The target is a bacterial FlgD/Vpr Ig-like domain-containing protein.

Target sequence: MPGGKGPESHGIASLDRFTLGQNQPNPFNPLTRIQYRVGNDQMVVHSNLEIYNILGQRVKTLVNEPKTSGIHEIIWDGKDENGEEVASGIYFYRLTAGDYSETKTMLLLR

Starting nanobody, numbered sequentially along the chain: QVQLQESGGGLVQAGGSLRLSCAASGNSFVLDYAGWYRQAPGKEREFVAAILPDGSTYYADSVKGRFTISRDNAKNTVYLQMNSLKPEDTAVYYCASLKGGYWGQGTQVTVSS

Co-folded model of the target and the binder:
């Protein structure tokens, strides 16, 4: 489900405190770090960070839990929910938290 | 309302060349992060090449040195130059926008020996 409602999530100045970083390294093999910011001051916001393949199928859920405000980092190791290595190619990662939604792409190159 | 249209497929003898095109249409859409995938009969769709917004290009090992991805921003079009084609390159080739998740309908490439 890449390409969701990103523009609507970025139209309010208070939502500028949420960010989704570009994965590092990119391309990667097979480890990459994804940094994101939860910016809803003094509140815990349920956050969801999911990986999808080019067909829109979910590959992995990296984050699905309440997160405090601030900077967070998670590593993806190029494996699906079953622990199987996924193929080289392009993957999307989408962060949703409150009204914020942003999707970015990354290239796994084995 | 983004649409991707592949063209340039066809029948070619081994050792030959083809150039595939992927044109994007749609309001304010820019095809600057794109890739090519292919699917042979009975096989899973596989990554072929990608071009990133900064112009960097990446290729599957099976096509390195033979295929070149490029972009013409003025025409909002991405290309795949395929040289030294082999029967193993026979597949339907798909263009994908990697920003927004849009796909084309595919173009058949058949390489005969």
């Amino acid at each position: 489900m890449p390409g969701g409602k990103g523009p609507e999530s970025h139209g309010i100045a208070s939502l500028d405190r949420f960010t989704l970083g570009q994965n590092q390294p990119n391309p990667f093999n097979p480890l990459t770090r994804i940094q994101y910011r939860v910016g809803n001051d003094q509140m815990v916001v349920h956050s969801n960070l999911e990986i999808y393949n080019i067909l829109g199928q979910r590959v992995k859920t990296l984050v699905n839990e309440p997160k405090t405000s601030g900077i967070h980092e998670i590593i993806w190791d190029g494996k699906d929910e079953n622990g199987e290595e996924v193929a080289s190619g392009i993957y999307f990662y989408r962060l949703t938290a409150g009204d914020y939604s942003e999707t970015k792409t990354m290239l796994l190159l084995r | 309302q983004v649409q991707l249209q592949e063209s340039g497929g066809g029948l070619v003898q081994a050792g030959g060349s083809l150039r595939l095109s992927c044109a994007a249409s749609g309001n304010s859409f820019v095809l600057d992060y794109a890739g090519w995938y292919r699917q042979a009969p009975g096989k899973e769709r596989e990554f072929v090449a990608a071009i990133l917004p900064d112009g960097s290009t990446y290729y599957a090992d099976s096509v390195k040195g033979r295929f070149t991805i490029s972009r013409d921003n003025a025409k909002n079009t991405v290309y795949l130059q395929m040289n030294s084609l082999k029967p193993e390159d026979t597949a339907v080739y798909y263009c994908a926008s990697l920003k927004g998740g849009y796909w084309g309908q595919g173009t058949q490439v058949t390489v005969s020996s």

Every structure and every effect on binding described here was predicted by computer rather than measured.

The first round made L98->A/G100->D/L101's neighbours' loop, CDR3, its subject, with the edits L98->A/G100->D/G101->L. L98 had rested against the target's I90, G100 had no lasting contact, and G101 only grazed the target's F92. The prediction marked this as probably a far better binder, and it became the working design. A98 and L101 both settled against F92, while D100 found no partner. The binder's Y33 also gained hydrogen bonds to the target's N26 and T105 backbone, plus contact with M106. Moving hydrophobic bulk from 98 to 101 may have covered the F92 ring better, though no single edit can take the credit.

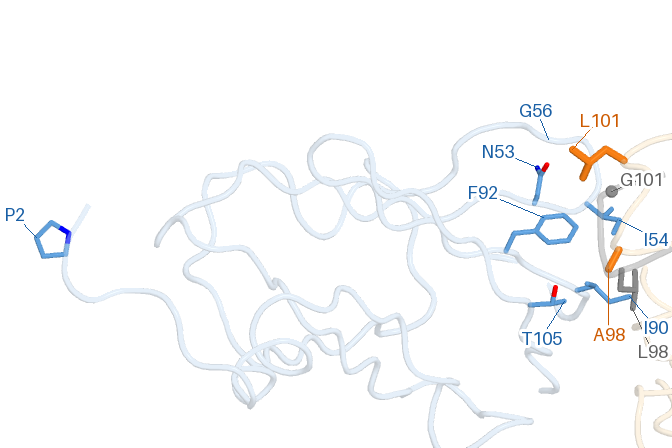
L98->A/G101->L near the target's I54, I90 and F92, with old side chains in gray, new ones in orange and target residues in blue. The close-ups each come from a single predicted structure, whose polar contacts are dashed; the text goes by what most predictions agree on, which may be fewer bonds.

Next came Y58->F/A98->Y. Y58, in CDR2, lay against the target's P27, L107 and L109, and A98 against its F92. Given these edits, the binder was predicted to bind far worse. No reliable arrangement of the complex emerged, so there were no new contacts to read. A tyrosine may have been too large at 98, or the hydroxyl of Y58 may have mattered.

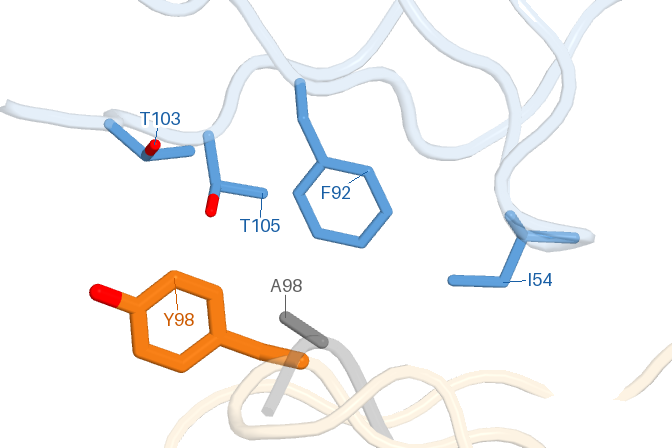
A98->Y laid onto the earlier pose, beside the target's F92, T103 and T105.

Round three tried Y33->Q/G35->F in CDR1. Y33 had hydrogen-bonded to the target's N26 and T105 backbone while leaning on I90, T105 and M106, and G35 just reached I90. The predicted verdict was a loss. F35 did meet I90, but Q33 offered only a hydrogen bond to T105, and the binder's A50, A96 and A98 came away from the target's L107, I54 and F92, respectively. Glutamine probably could not replace the flat ring, and the phenylalanine may have propped the surfaces apart.

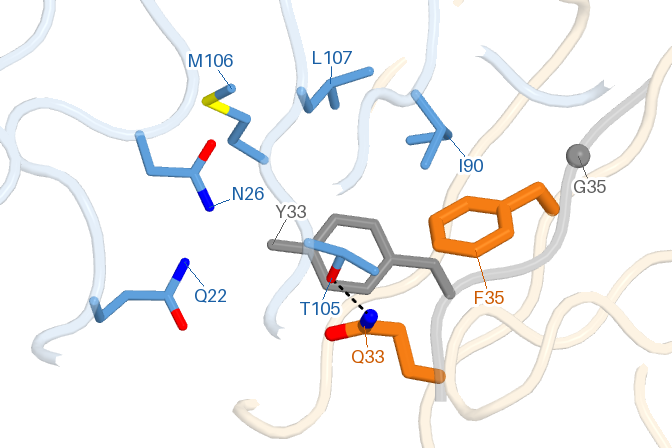
Y33->Q/G35->F with the target's N26, I90, T105 and M106.

Y33->F/L52->N removed the hydroxyl behind Y33's hydrogen bonds and replaced a CDR2 leucine that brushed the target's N26 and L107. This was modelled as probably a worse binder. F33 touched the target's N26, I90 and L107, N52 held on to nothing, and the binder's D32 picked up a hydrogen bond to the target's T105. A bare ring may not have been enough at 33, although the edit at 52 could share the blame.

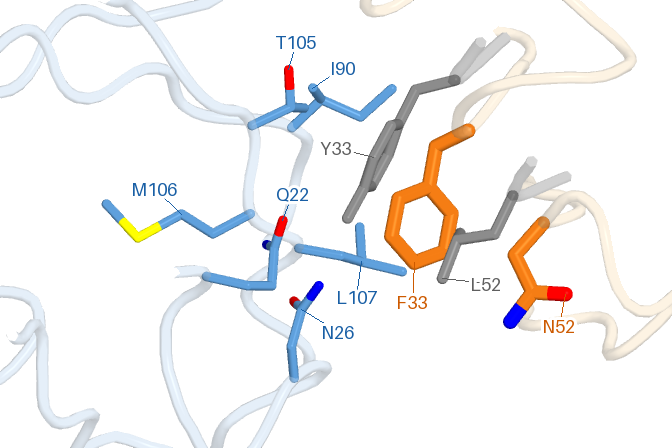
Y33->F/L52->N with the target's N26, I90, T105 and L107.

Round five combined L52->R/Y58->N/L101->S. L52 sat at the fringe of the interface, Y58 covered the target's P27, L107 and L109, and L101 covered its F92. With these edits, the binder would be expected to bind far worse. It could not be placed with confidence, plausibly because polar side chains now faced separate hydrophobic patches at once.

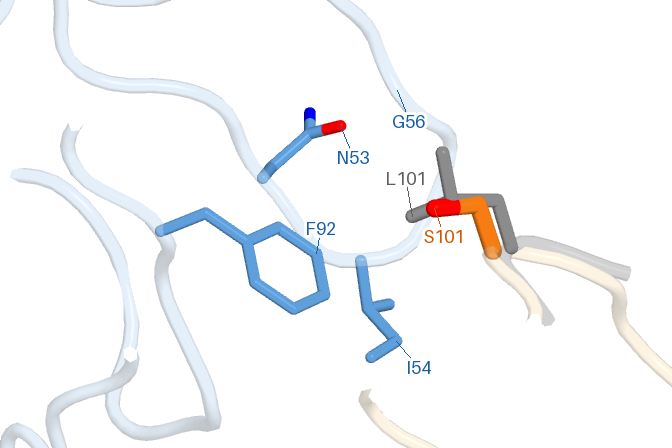
L101->S superimposed on the earlier pose, near the target's I54, G56 and F92.

Y58->E/Y59->W changed adjacent tyrosines, the first lying on the target's P27, L107 and L109 and the second skimming L109. The computed verdict was a large loss. The binding geometry was left uncertain, but a charged glutamate would be a poor partner for proline and leucines. The tryptophan's share could not be separated out.

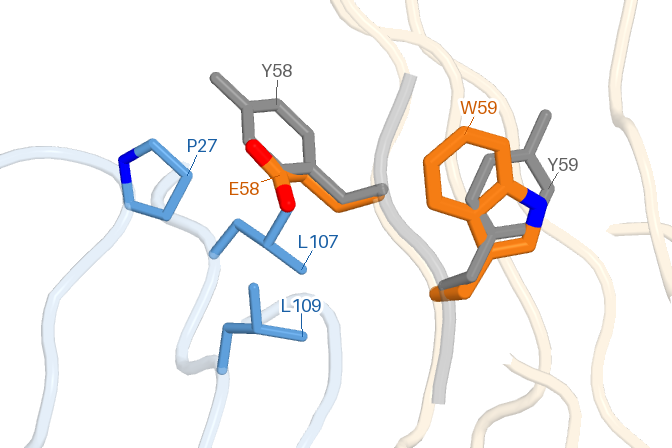
Y58->E/Y59->W beside the target's P27, L107 and L109.

Round seven returned to CDR1 with Y33->V/G35->D. Y33 had bridged the target's N26, I90, T105 and M106, with G35 at the edge of I90. The result was probably a far worse binder, by prediction, and came without a trustworthy structure. Valine lacks tyrosine's reach, and burying an aspartate beside I90 would likely be costly.

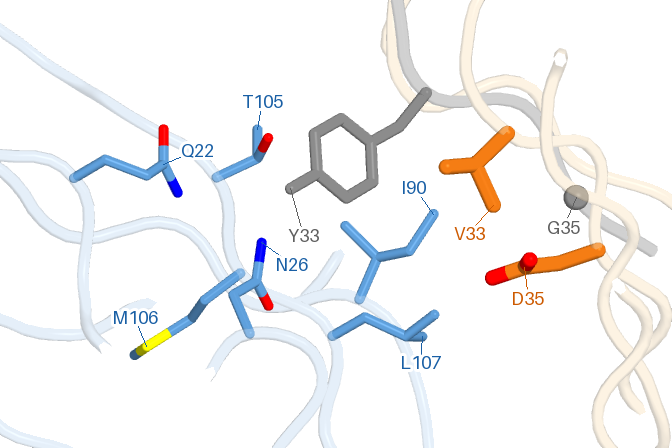
Y33->V/G35->D near the target's N26, I90 and T105.

G35->I/Y59->F altered residues that made only glancing contact, with the target's I90 and L109 respectively. Given this pair, the binder was expected to bind worse. I35 and A98 now pressed on I90, and F59 had no stable partner. Meanwhile, the binder's Y33 lost its hold on the target's T105 and M106, suggesting that the isoleucine gained its contact at a neighbour's expense.

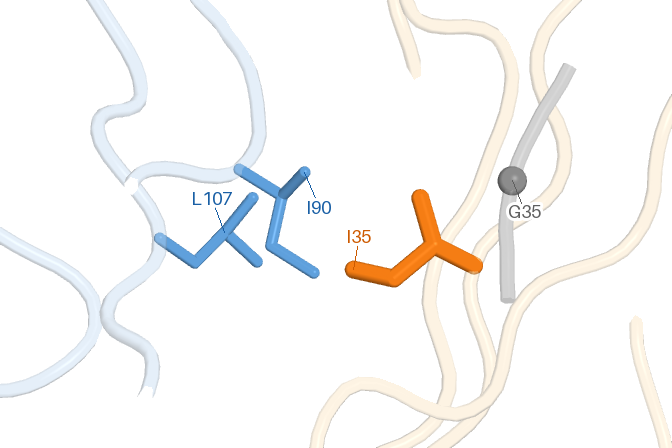
G35->I with the target's I90 and L107.

Round nine tried Y59->S/K99->S. Y59 lightly touched the target's L109, and K99, in CDR3, had no consistent contact. The predicted verdict was a gain, and both serines joined the working design. Neither engaged the target steadily. The binder's A98 gained contact with the target's I90, while Y33 gave up its hydrogen bonds to N26 and the T105 backbone and its contact with M106. These contacts do not explain the improvement.

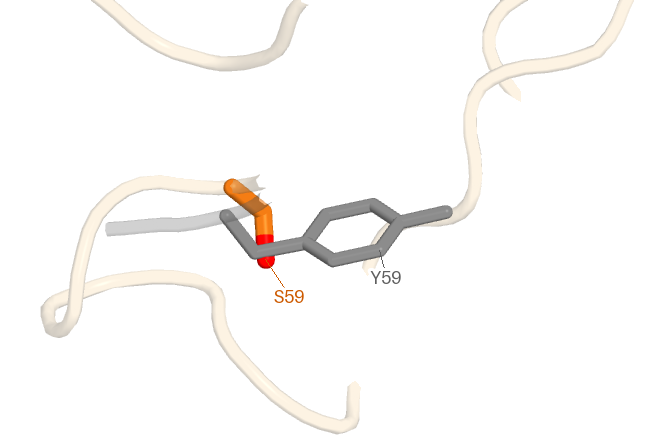
Y59->S, with no target residue near enough to draw.

Y33->N/A98->K followed. Y33 now rested on the target's T105, while A98 touched I90 and hydrogen-bonded through its own backbone to T105. The prediction pointed to a far worse binder, with no dependable placement on the target. A long, charged lysine probably fitted badly beside I90, and asparagine offered less packing surface than tyrosine.

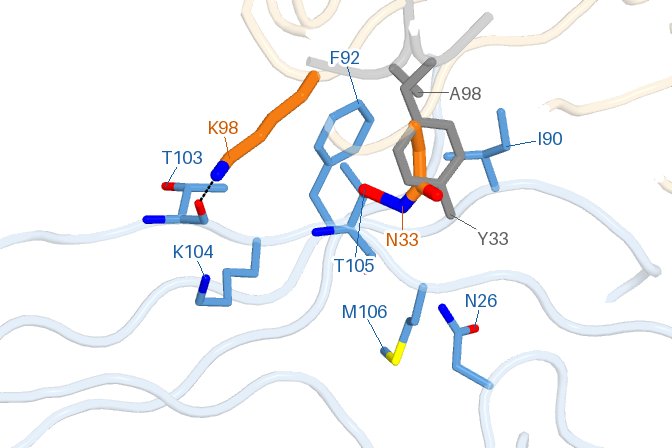
Y33->N/A98->K among the target's I90, F92 and T105.

Round eleven made A50->P/Y58->K/L101->I. A50 touched the target's L107, Y58 its P27, L107 and L109, and L101 its I54, G56 and F92. So edited, the binder was predicted to bind far worse. No convincing complex formed, leaving several suspects: proline can disrupt a strand, lysine put a charge by a hydrophobic patch, and isoleucine branches closer to the backbone than leucine.

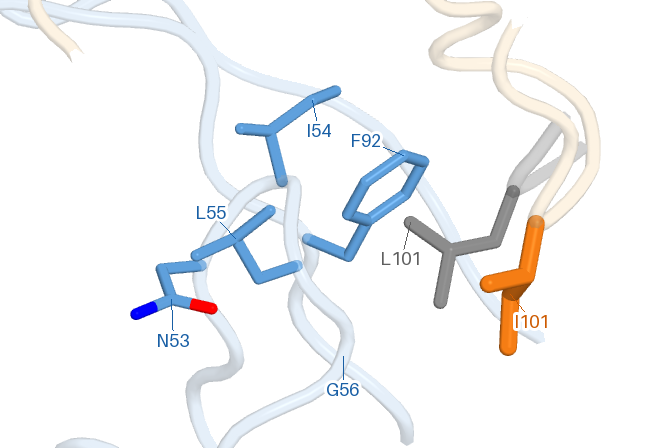
L101->I placed on the earlier pose, by the target's I54, G56 and F92.

G35->V/L101->W enlarged the glycine bordering the target's I90 and the leucine lying on its I54, G56 and F92. The computed verdict was a gain, and the working design took both edits. V35 nestled against I90. W101 kept the leucine's partners, spread onto the target's G6, P7, Y52 and T103, and hydrogen-bonded to the I54 backbone, while its own backbone paired with that of G6.

Elsewhere, the binder's Y33, Y102 and W103 gained contact with the target's I90, K5 and G3, respectively, although A50 slipped from L107 and W103 lost its hydrogen bond to I54. The broad indole ring plausibly helped by linking the target's strands to its N-terminal loop, but the valine may have contributed too.

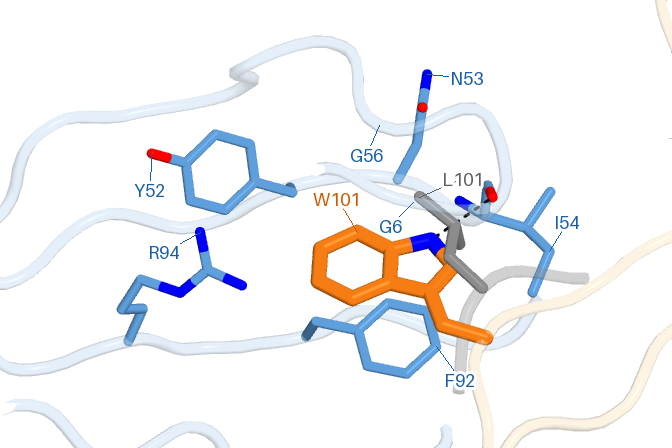
L101->W, with the old binder laid onto the new pose, among the target's G6, Y52, I54 and F92.

Round thirteen was Y33->D/A96->G. Y33 sat on the target's I90 and T105, and A96 on its I54. This was probably a far worse binder, according to the prediction. Neither new residue kept a steady contact, and CDR3 lost hydrogen bonds from A98 to the target's T105 and from W101 to its G6 and I54. Stripping away nonpolar surface seems to have loosened the neighbouring contacts too.

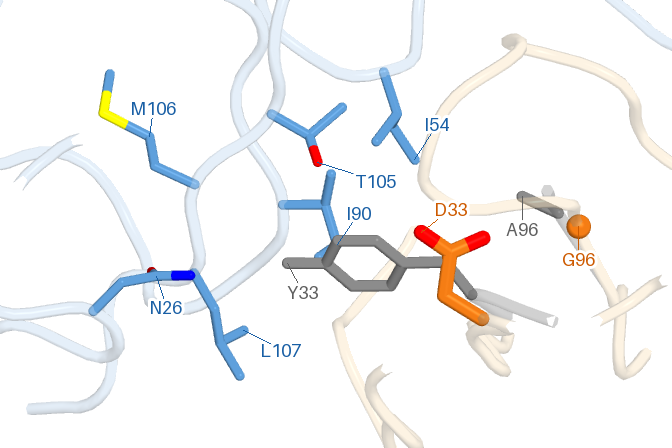
Y33->D/A96->G with the target's I54, I90 and T105.

A50->F/Y58->V redistributed bulk in CDR2, where A50 now only grazed the target's L107 and Y58 still covered P27, L107 and L109. With that exchange, the binder would be expected to bind far worse. Its position was too uncertain to inspect. Phenylalanine may have crowded L107, while valine was probably too short to span the patch.

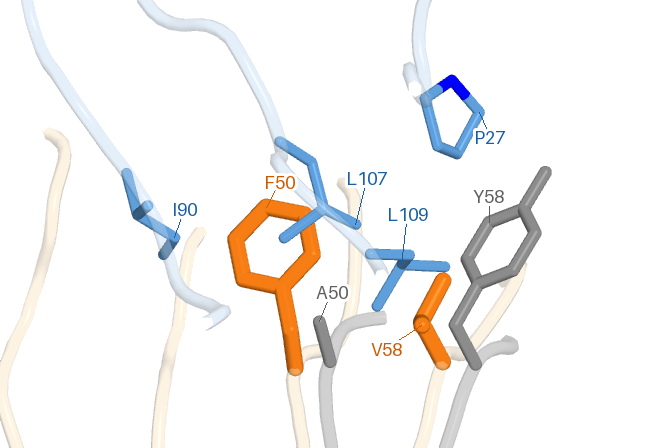
A50->F/Y58->V near the target's P27, L107 and L109.

Round fifteen tried Y33->A/A98->I, at positions that both contacted the target's I90 and T105. The predicted verdict was a large loss. A33 no longer engaged the target, and I98 kept only the backbone hydrogen bond to T105. The binder's L52 reached the target's P27, but F47 and Y58 left L107, and A96 left I54. Losing the ring while adding bulk at 98 may have spoiled the fit between the surfaces.

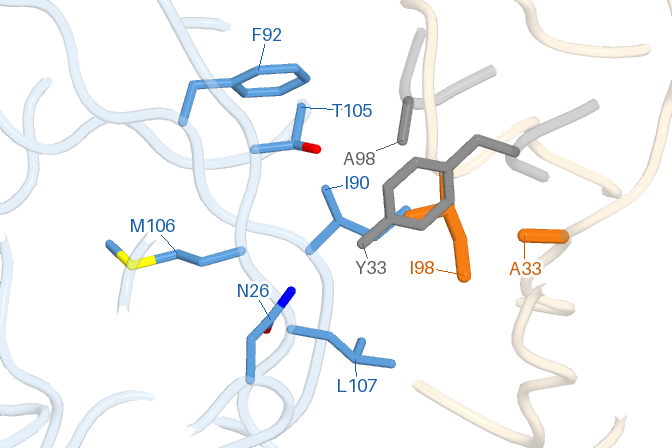
Y33->A/A98->I beside the target's I90, F92 and T105.

Y33->A/A98->I/W101->G repeated those edits and also removed the tryptophan stretching from the target's G6 to its F92. It too was modelled as probably a far worse binder. The nanobody shifted, with I98 touching the target's I90 and bonding to T105, A33 disengaged, and G101 making only faint contacts. The binder's F47 and Y58 also lost part of their footing. Glycine could hardly replace the indole's surface, though the other edits had already fared badly without it.

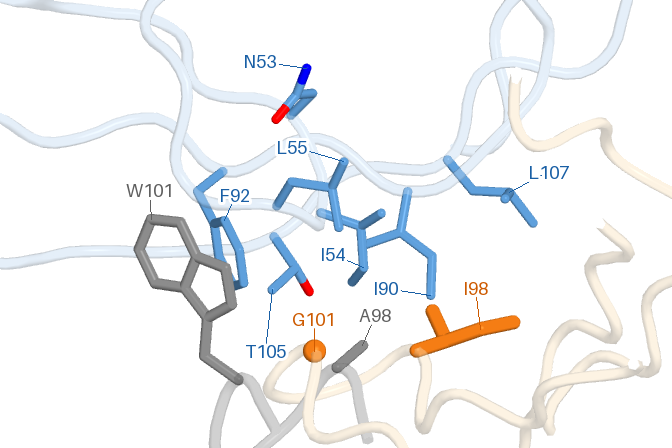
A98->I/W101->G with the target's I54, I90, F92 and T105.

Round seventeen made Y33->H/L52->P/Y58->S. Y33 lay on the target's I90 and T105, L52 brushed L107, and Y58 spanned P27, L107 and L109. Given these edits, the binder was predicted to bind far worse. It moved on the target, with H33 meeting P27 and L107, P52 meeting P27 and L109, and S58 touching L109 and hydrogen-bonding to the R110 backbone. The binder's F47 and A96 lost the target's L107 and I54, and W101 lost its bond to G6. The new contacts apparently did not repay that displacement.

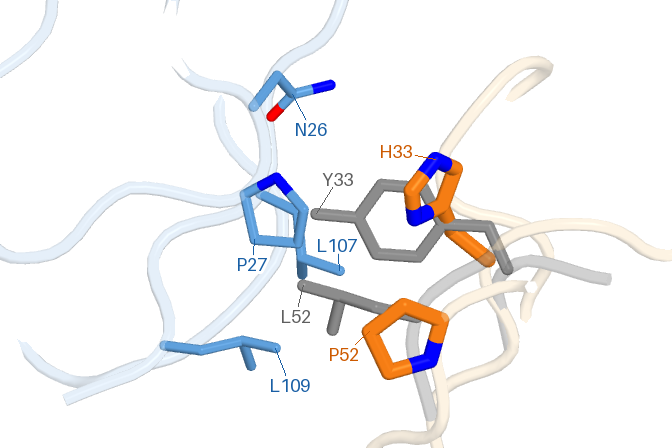
Y33->H/L52->P, with the old binder laid onto the new pose, near the target's P27, L107 and L109.

The best design was therefore the one from round twelve, carrying G35->V/Y59->S/L98->A/K99->S/G100->D/G101->W relative to the start. It had a confidently modelled interface and was predicted to bind far better than the starting nanobody.

Final sequence: QVQLQESGGGLVQAGGSLRLSCAASGNSFVLDYAVWYRQAPGKEREFVAAILPDGSTYSADSVKGRFTISRDNAKNTVYLQMNSLKPEDTAVYYCASASDWYWGQGTQVTVSS

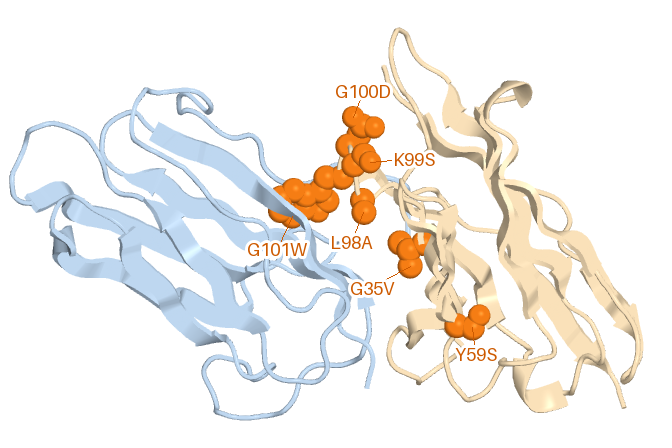
The whole final complex, with the target in pale blue, the binder in pale orange and side chains that differ from the start as orange spheres.

For this target, the predictions favor aromatic side chains over its hydrophobic patches, with small residues between them. On the binder, that means tryptophan at 101 across the target's Y52, I54, F92 and N-terminal loop, tyrosine at 33 on I90 and T105, and tyrosine at 58 on P27, L107 and L109. Every variant replacing either tyrosine fared worse, though always alongside other edits. The unedited framework carries much of the remainder, with Y37 on the target's I54 and I90 backbone, F47 on S88, G89, L107 and L109, and W103 on I54, L55 and the N-terminal loop.

The predictions also favor keeping alanine at the binder's 50, 96 and 98. Valine at 35 worked in company with W101, whereas variants with larger or charged residues there lost ground. Positions 59, 99 and 100 accepted polar residues that made no lasting contact. The things to avoid appear to be charges facing the hydrophobic patches, extra bulk at 50 or 98, and trading the aromatic anchors for small or polar side chains.